# Side-chain preferences of a minibinder against a forkhead-associated domain

The starting design is a helical minibinder of 93 residues, modelled against a loop-rich surface of a forkhead-associated domain from Gammaproteobacteria.

Target sequence: MALIAQLVDDVMVHKFELRKEEVLLGRHPENDIVVDDSAVSSYHAAITLEKNKDFPEFLEFYVKDLGSTNGTFINDTPVEGRQRLHHNDIIRIAWNNFKFVDPKEADLEKTVHMLK

Starting binder: SVKEVRELALELQEIARNPNITEEELDEIIRILDLARKYYHREKARAKREGDEEKAELVKELGIELYKLQIATDKVKQRLLKERRQRNRKNNQ

Computed backbone of the complex, before any changes:
């Protein structure tokens, strides 16, 4: 099951399983993942789940910024639309870092390694 | 053949993992991936119509390797974009 892990000083402190087709992140308590940080917008970002068009047995995760004041970043690169998440990507909103963990993508990487 | 396209996908995966890959090399791999995806869909439909279980398994294996290549190319694209932005910041200082 895919999840995001909140990091503090590169240490995982909380895990959030991505169980919905759309997971909201923000300061407002109605978000699925509530971030207690005044620099985070009330509804800051969303993580969405989609089937791959060509290979529908694979599920893909995307992040989009919901018009936040300070932006949403993947690996220190600003998200300017809908951006694909890959296993081990770091999502940053204000001062908060979240590591995206996708075991299915990780297993695919292991299979390639074994064929060598 | 399906086997030959699968082997090409494996080779392209290795090229895409090279940290020194250029934008031109990435664009070429993406073009080949687009053609390989079209081939994959045609052979998938053909295997289903003909009830060819052996071909269906080979096509499934090809699909997995094409998906891995798609992941690899997307990661390279993100890395090259990040490198371009870093160069632009230095040039603007």
């Amino acid at each position: 099951m895919a999840l995001i892990a909140q990091l503090v000083d590169d240490v995982m402190v909380h895990k959030f399983e991505l169980r919905k087709e759309e997971v909201l992140l923000g300061r407002h308590p109605e978000n699925d993942i509530v971030v207690d940080d005044s620099a985070v917008s009330s509804y800051h970002a969303a993580i969405t789940l989609e089937k791959n068009k060509d290979f529908p047995e694979f599920l893909e995760f995307y992040v989009k910024d919901l018009g936040s004041t300070n932006g949403t970043f993947i690996n220190d690169t600003p998200v300017e639309g809908r951006q694909r998440l890959h296993h081990n990507d770091i999502i940053r909103i204000a001062w908060n870092n979240f590591k995206f963990v996708d075991p299915k993508e990780a297993d695919l990487e292991k299979t390639v390694h074994m064929l060598k | 053949s399906v086997k030959e396209v699968r082997e090409l996908a494996l080779e392209l995966q290795e090229i895409a993992r090279n940290p020194n890959i250029t934008e031109e090399e990435l664009d070429e791999i993406i073009r080949i991936l687009d053609l390989a995806r079209k081939y994959y869909h045609r052979e998938k439909a053909r295997a289903k119509r003909e009830g060819d279980e052996e071909k269906a398994e080979l096509v499934k294996e090809l699909g997995i390797e094409l998906y891995k290549l798609q992941i690899a190319t997307d990661k390279v694209k993100q890395r090259l974009l990040k490198e371009r932005r870093q160069r632009n910041r230095k040039n603007n200082q």

On binder helix 2, Arg37, Tyr40 and His41 meet the target loop bearing Asp54 and Phe55. Helix 3 supplies most of the interface: Tyr67 lies against target Phe55, Phe58 and Leu108, Asp74 hydrogen-bonds to target His86, and Lys75 pairs with target Glu105 and Glu109.

All structures and outcomes here are computed predictions, not laboratory measurements. Each trial mutates the best design so far, called the parent.

## 1. Arg17Glu + Ile64Glu + Asp74Glu

Scoring Arg17Glu + Ile64Glu + Asp74Glu suggests far poorer binding. In the parent, Arg17 and Ile64 only graze the target, while Asp74 bonds to target His86. The variant cannot be placed reliably. A longer side chain at 74 or added negative charge could be responsible, but the effects are inseparable.

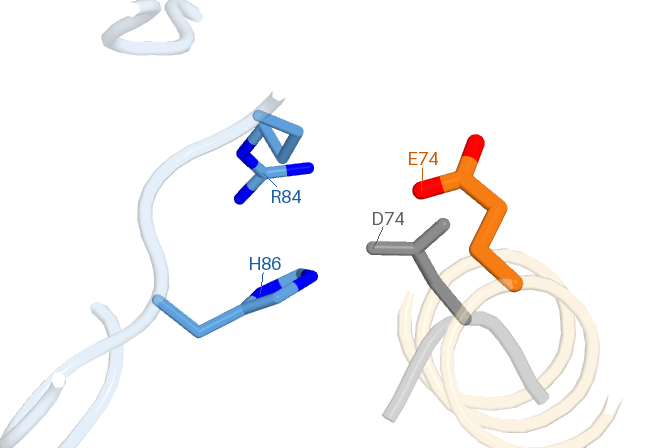
Asp74Glu beside target Arg84 and His86, with the old side chain gray, the new one orange and target residues blue. Dashes in these pictures mark polar contacts in a single prediction; the text counts only contacts that most of the models share.

## 2. Arg6Leu + Arg85Tyr

With Arg6Leu + Arg85Tyr, predicted affinity increases greatly, and this variant becomes the parent. Leu6 settles against target Leu115, which arginine only brushes, and binder Glu7 and Leu10 join it. Tyr85 gives up a salt bridge to target Glu80 but covers Pro78 as well as Thr77. Both mutations plausibly improve nonpolar packing, though neither is tested alone.

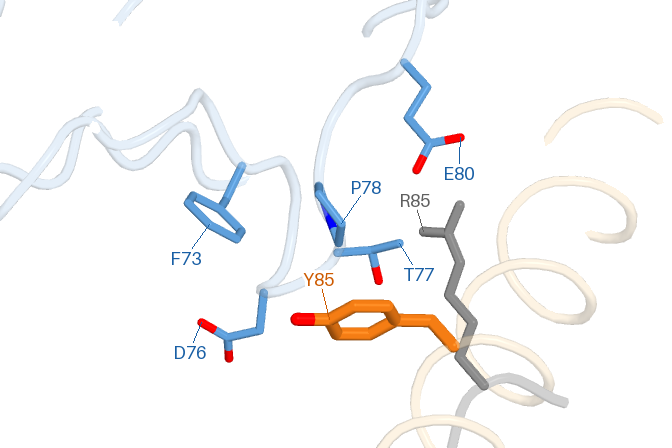
Arg85Tyr with target Thr77, Pro78 and Glu80.

## 3. Glu65Gln

If Glu65Gln is applied, binding is expected to stay flat, so the parent is retained. Acid and amide both rest against target His113, suggesting that this contact does not need a charge.

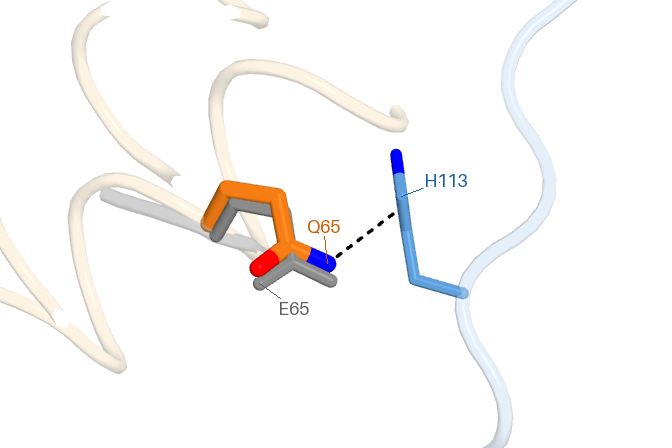
Glu65Gln beside target His113.

## 4. Lys68Phe + Asp74Tyr + Lys75His

The modelled interaction of the Lys68Phe + Asp74Tyr + Lys75His variant is much weaker than the parent's. The original residues bond, respectively, to the target's Thr111 backbone, His86 and Glu105. No dependable bound structure emerges with the rings in their place, perhaps because they crowd this polar network.

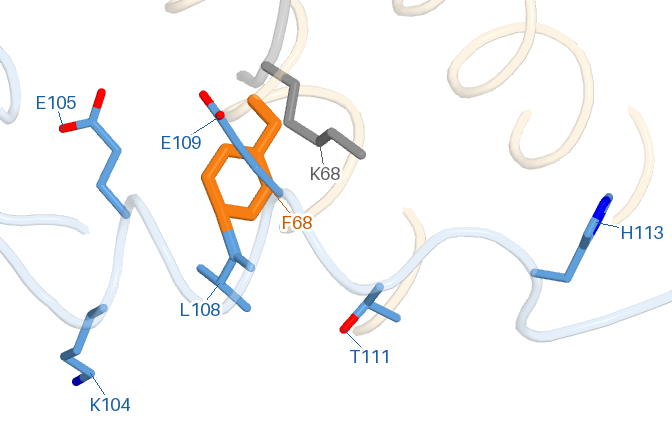
Lys68Phe with target Leu108, Thr111 and their neighbours.

## 5. Lys68Ala + Ile71Val + Lys82Met

Variant Lys68Ala + Ile71Val + Lys82Met shows essentially no change in computed affinity and is not kept. Ala68 still meets target Leu108 but loses the Thr111 bond, Val71 preserves contact with target His86 and Glu105, and Met82 forfeits a bond to the target's Asn75 backbone. These lysine bonds seem dispensable, unless other changes compensate.

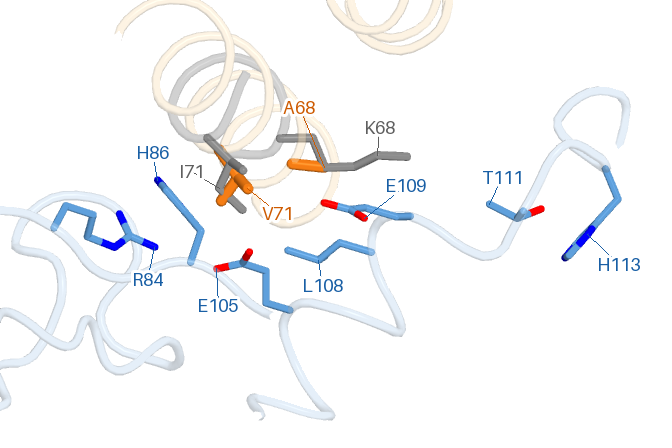
Ile71Val and Lys68Ala with target His86, Glu105, Leu108 and Thr111.

## 6. Arg17Asn + Tyr85Arg + Arg89Lys

With Arg17Asn + Tyr85Arg + Arg89Lys, the binder is predicted to grip the target less well. Positions 17 and 89 make no lasting contact before or after, which points tentatively to the lost tyrosine. Arg85 still lies on target Thr77 and Pro78, so contacts alone do not explain the decline, although a ring may fit proline better.

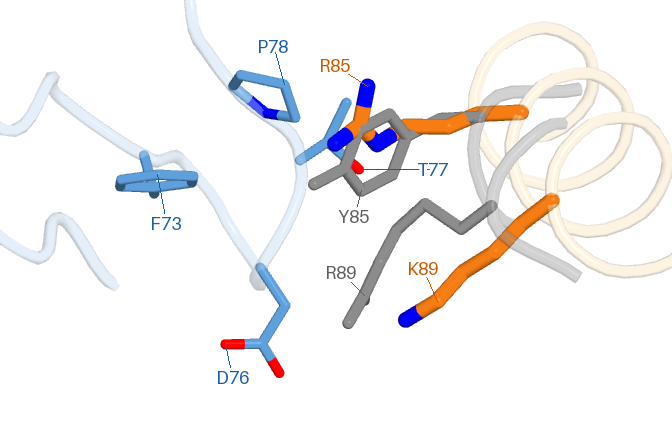
Tyr85Arg and Arg89Lys with target Phe73, Asp76, Thr77 and Pro78.

## 7. Lys3Leu + Tyr40Ala + Asp74Leu

Modelling Lys3Leu + Tyr40Ala + Asp74Leu suggests much poorer binding, and the binder's placement becomes uncertain. Leucine side chains cannot reproduce the hydrogen bonds from Lys3 to the target's Lys116 backbone or from Asp74 to target His86. Alanine also removes the ring that meets target Phe55. Any of these losses could contribute.

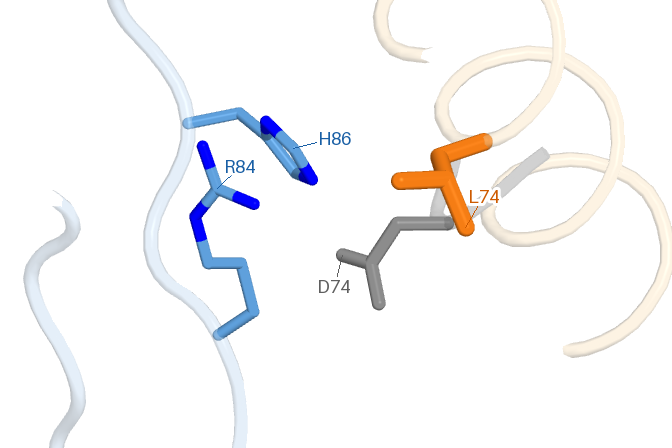
Asp74Leu beside target Arg84 and His86.

## 8. Arg37Met

After Arg37Met, affinity is expected to increase, and the mutation is carried forward. Methionine keeps the packing against target Asp54 and Phe55 without the salt bridge to Asp54, so an uncharged chain may better suit the neighbouring ring. Shifts elsewhere may also matter: binder Gln70 moves its hydrogen bond from target Glu60 to Asn52, and binder Gln78 gains one to target Gln83.

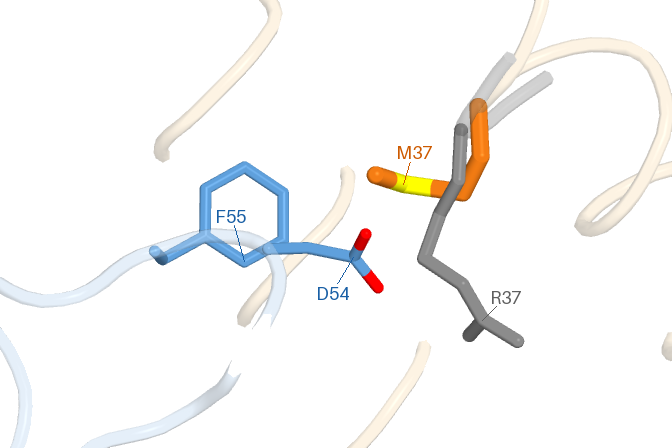
Arg37Met beside target Asp54 and Phe55.

## 9. Glu65Phe + Leu66Asp

If Glu65Phe + Leu66Asp is applied, predicted binding drops sharply. Phe65 adds target Leu115 to the His113 contact, but Asp66 loses leucine's light touch on target Phe55, and binder Met37 and Tyr40 lose their packing on that loop. A carboxylate is probably unwelcome near an aromatic ring flanked by acidic residues.

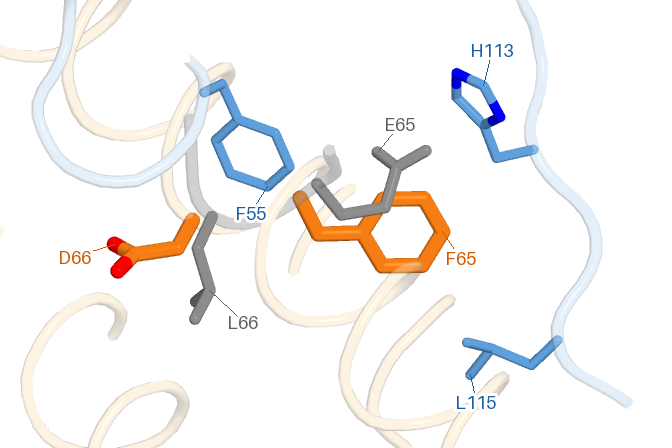
Glu65Phe and Leu66Asp with target Phe55, His113 and Leu115.

## 10. Met37Ile + Asp74Ser + Leu81Lys

The computed interaction of Met37Ile + Asp74Ser + Leu81Lys gains strength, making this variant the parent. Ile37 maintains contact with target Asp54 and Phe55. Ser74 sheds aspartate's packing on target Arg84 and His86 but keeps the His86 hydrogen bond. Whereas Leu81 has no stable partner, Lys81 lies along target Thr77 and bonds to Gln83 and the Pro78 backbone. These additions could explain the gain, but no mutation is isolated.

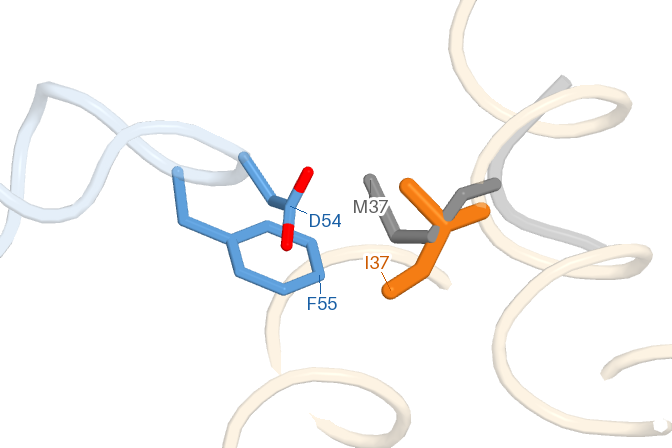
Met37Ile beside target Asp54 and Phe55.

## 11. Lys3Arg + Glu65Arg + Leu66Phe

Variant Lys3Arg + Glu65Arg + Leu66Phe shows a loss in predicted affinity. The arginines lose faint contacts with target Lys116 and His113, while Phe66 meets target Phe55 as leucine does. Binder Tyr67 and Gln70 lose their bonds to target Glu60 and Asp54, possibly because the bulkier ring displaces its neighbours.

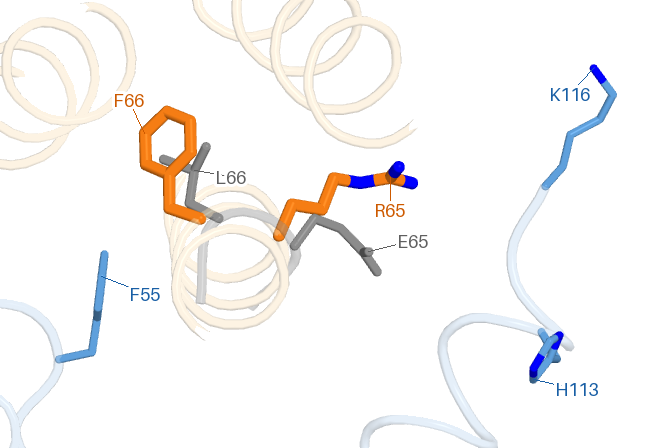
Leu66Phe and Glu65Arg with target Phe55, His113 and Lys116.

## 12. Tyr67Asn

With Tyr67Asn, the binder's modelled grip weakens. Asparagine still touches target Phe55 and Phe58, but no longer reaches Leu108 or Glu60, tyrosine's hydrogen-bond partner. This single mutation suggests that the site rewards a large ring with a polar tip.

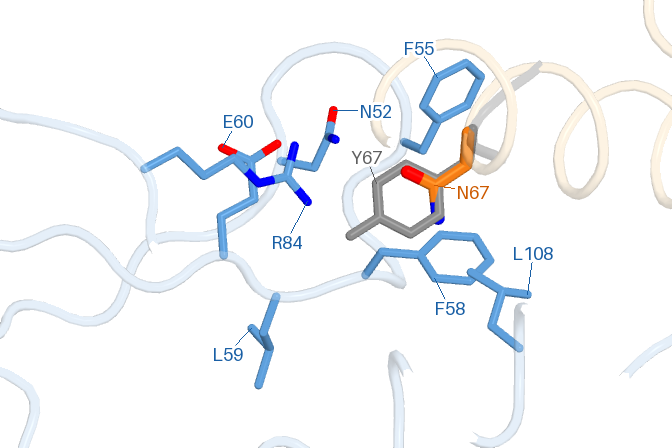
Tyr67Asn among target Phe55, Phe58, Glu60 and Leu108.

## 13. Lys81Arg

Scoring Lys81Arg suggests roughly unchanged binding, and lysine stays. Arginine retains the bond to the target's Pro78 backbone and exchanges the Thr77 and Gln83 contacts for a salt bridge with Glu80, apparently an even trade.

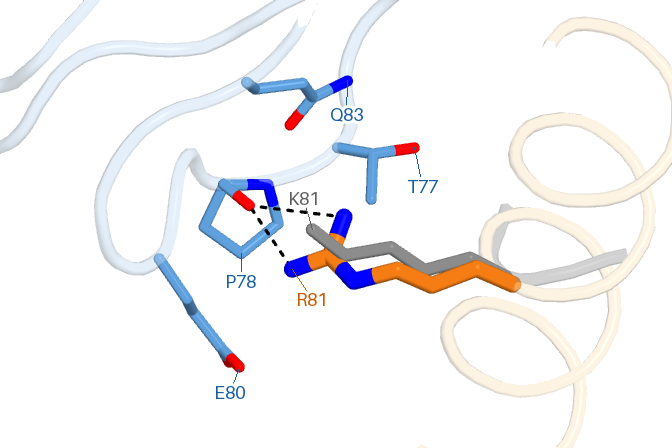
Lys81Arg with target Thr77, Pro78, Glu80 and Gln83.

## 14. Glu7Asp + Tyr40Phe + Glu61Gln

After Glu7Asp + Tyr40Phe + Glu61Gln, affinity is expected to decrease steeply. Asp7 loses target Leu115, Phe40 loses target Phe55, and Gln61 loses a marginal contact with target His113. Binder His41 and Leu66 also give up contacts with the Phe55 loop, while binder Asp34 approaches the like-charged target Asp54. Together these conservative changes seem to shift the binder, though the responsible one is unclear.

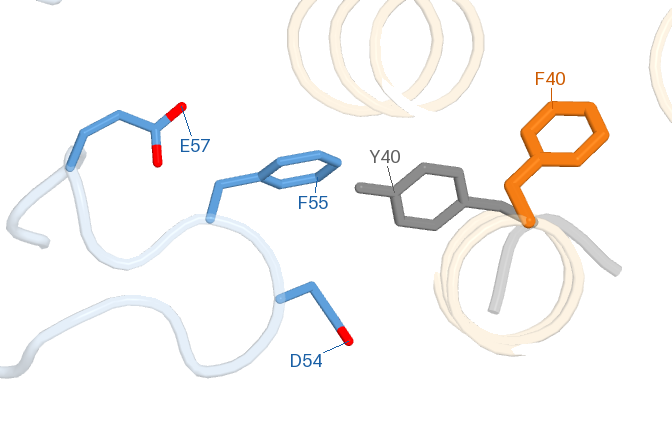
Tyr40Phe with target Asp54, Phe55 and Glu57.

## 15. Leu6Met + Ile71Val + Ser74Asn

If Leu6Met + Ile71Val + Ser74Asn is applied, computed binding stays about level, and the parent stands. Met6 leaves target His113, and Val71 only skims target Glu105. Asn74 keeps the bond to target His86 and adds packing there and on Arg84, perhaps offsetting those losses.

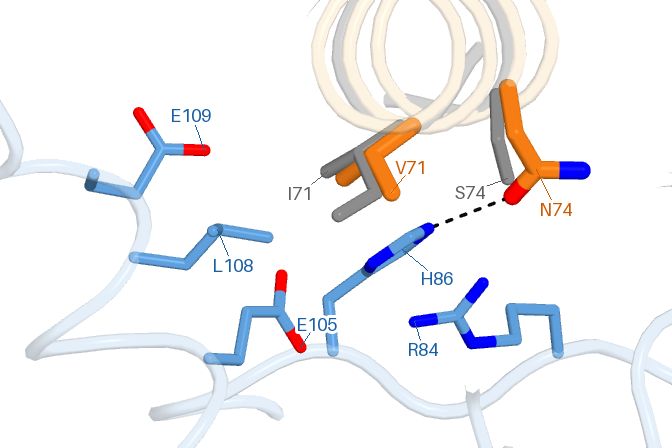
Ile71Val and Ser74Asn with target Arg84, His86 and Glu105.

## 16. Lys81Tyr

The Lys81Tyr variant roughly matches the parent's predicted binding strength and is not adopted. Tyrosine preserves the contacts with target Thr77 and the Pro78 backbone, and bonds to Glu80 in place of Gln83. Reach and hydrogen bonding therefore appear more important here than charge.

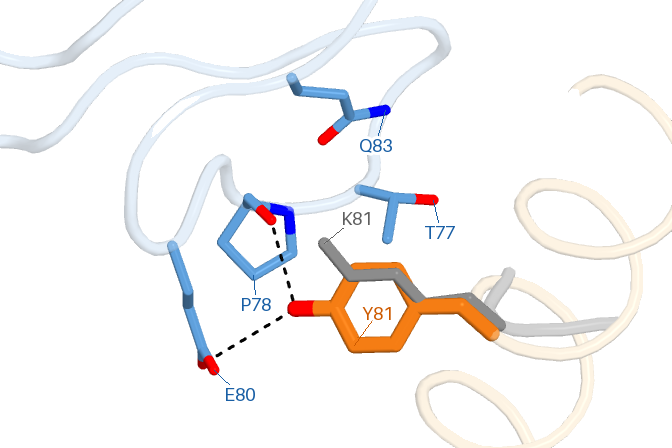
Lys81Tyr with target Thr77, Pro78, Glu80 and Gln83.

## The resulting design and what the target favors

The best design comes from trial 10. It carries Arg6Leu + Arg37Ile + Asp74Ser + Leu81Lys + Arg85Tyr and is predicted to bind far better than the start, with a confidently modelled interface.

Final binder: SVKEVLELALELQEIARNPNITEEELDEIIRILDLAIKYYHREKARAKREGDEEKAELVKELGIELYKLQIATSKVKQRLKKERYQRNRKNNQ

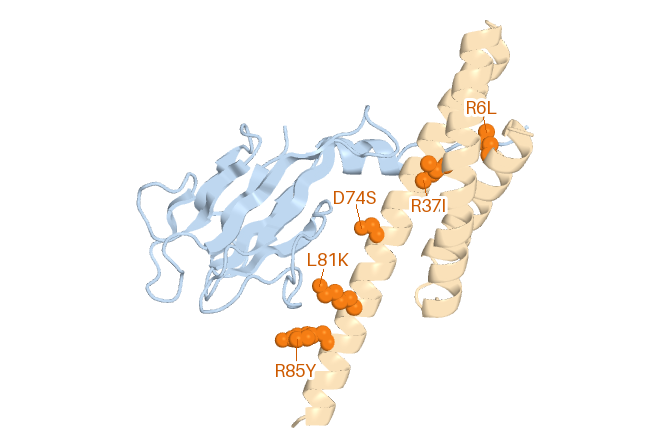
The whole final complex, with the target pale blue, the binder pale orange and side chains that differ from the start as orange spheres.

Around target Phe55, the predictions favor nonpolar packing from binder methionine or isoleucine at 37, tyrosine at 40, leucine at 66 and tyrosine at 67. Single mutations support Met37 and Tyr67 most directly. At target His86, they favor a short polar residue at binder position 74, whether serine, asparagine or aspartate, with Lys75 retained opposite target Glu105 and Glu109.

Near target Thr77 and Pro78, the preference is for a long hydrogen-bond donor at binder position 81 and probably tyrosine at 85. Binder Leu6, Glu7 and Leu10 cover the target's tail at His113 and Leu115.

The predictions disfavor shortening Tyr67 to asparagine. They also caution against glutamate, leucine or tyrosine at 74, aspartate or phenylalanine at 66, and replacing Tyr40, although these warnings rest on combined mutations.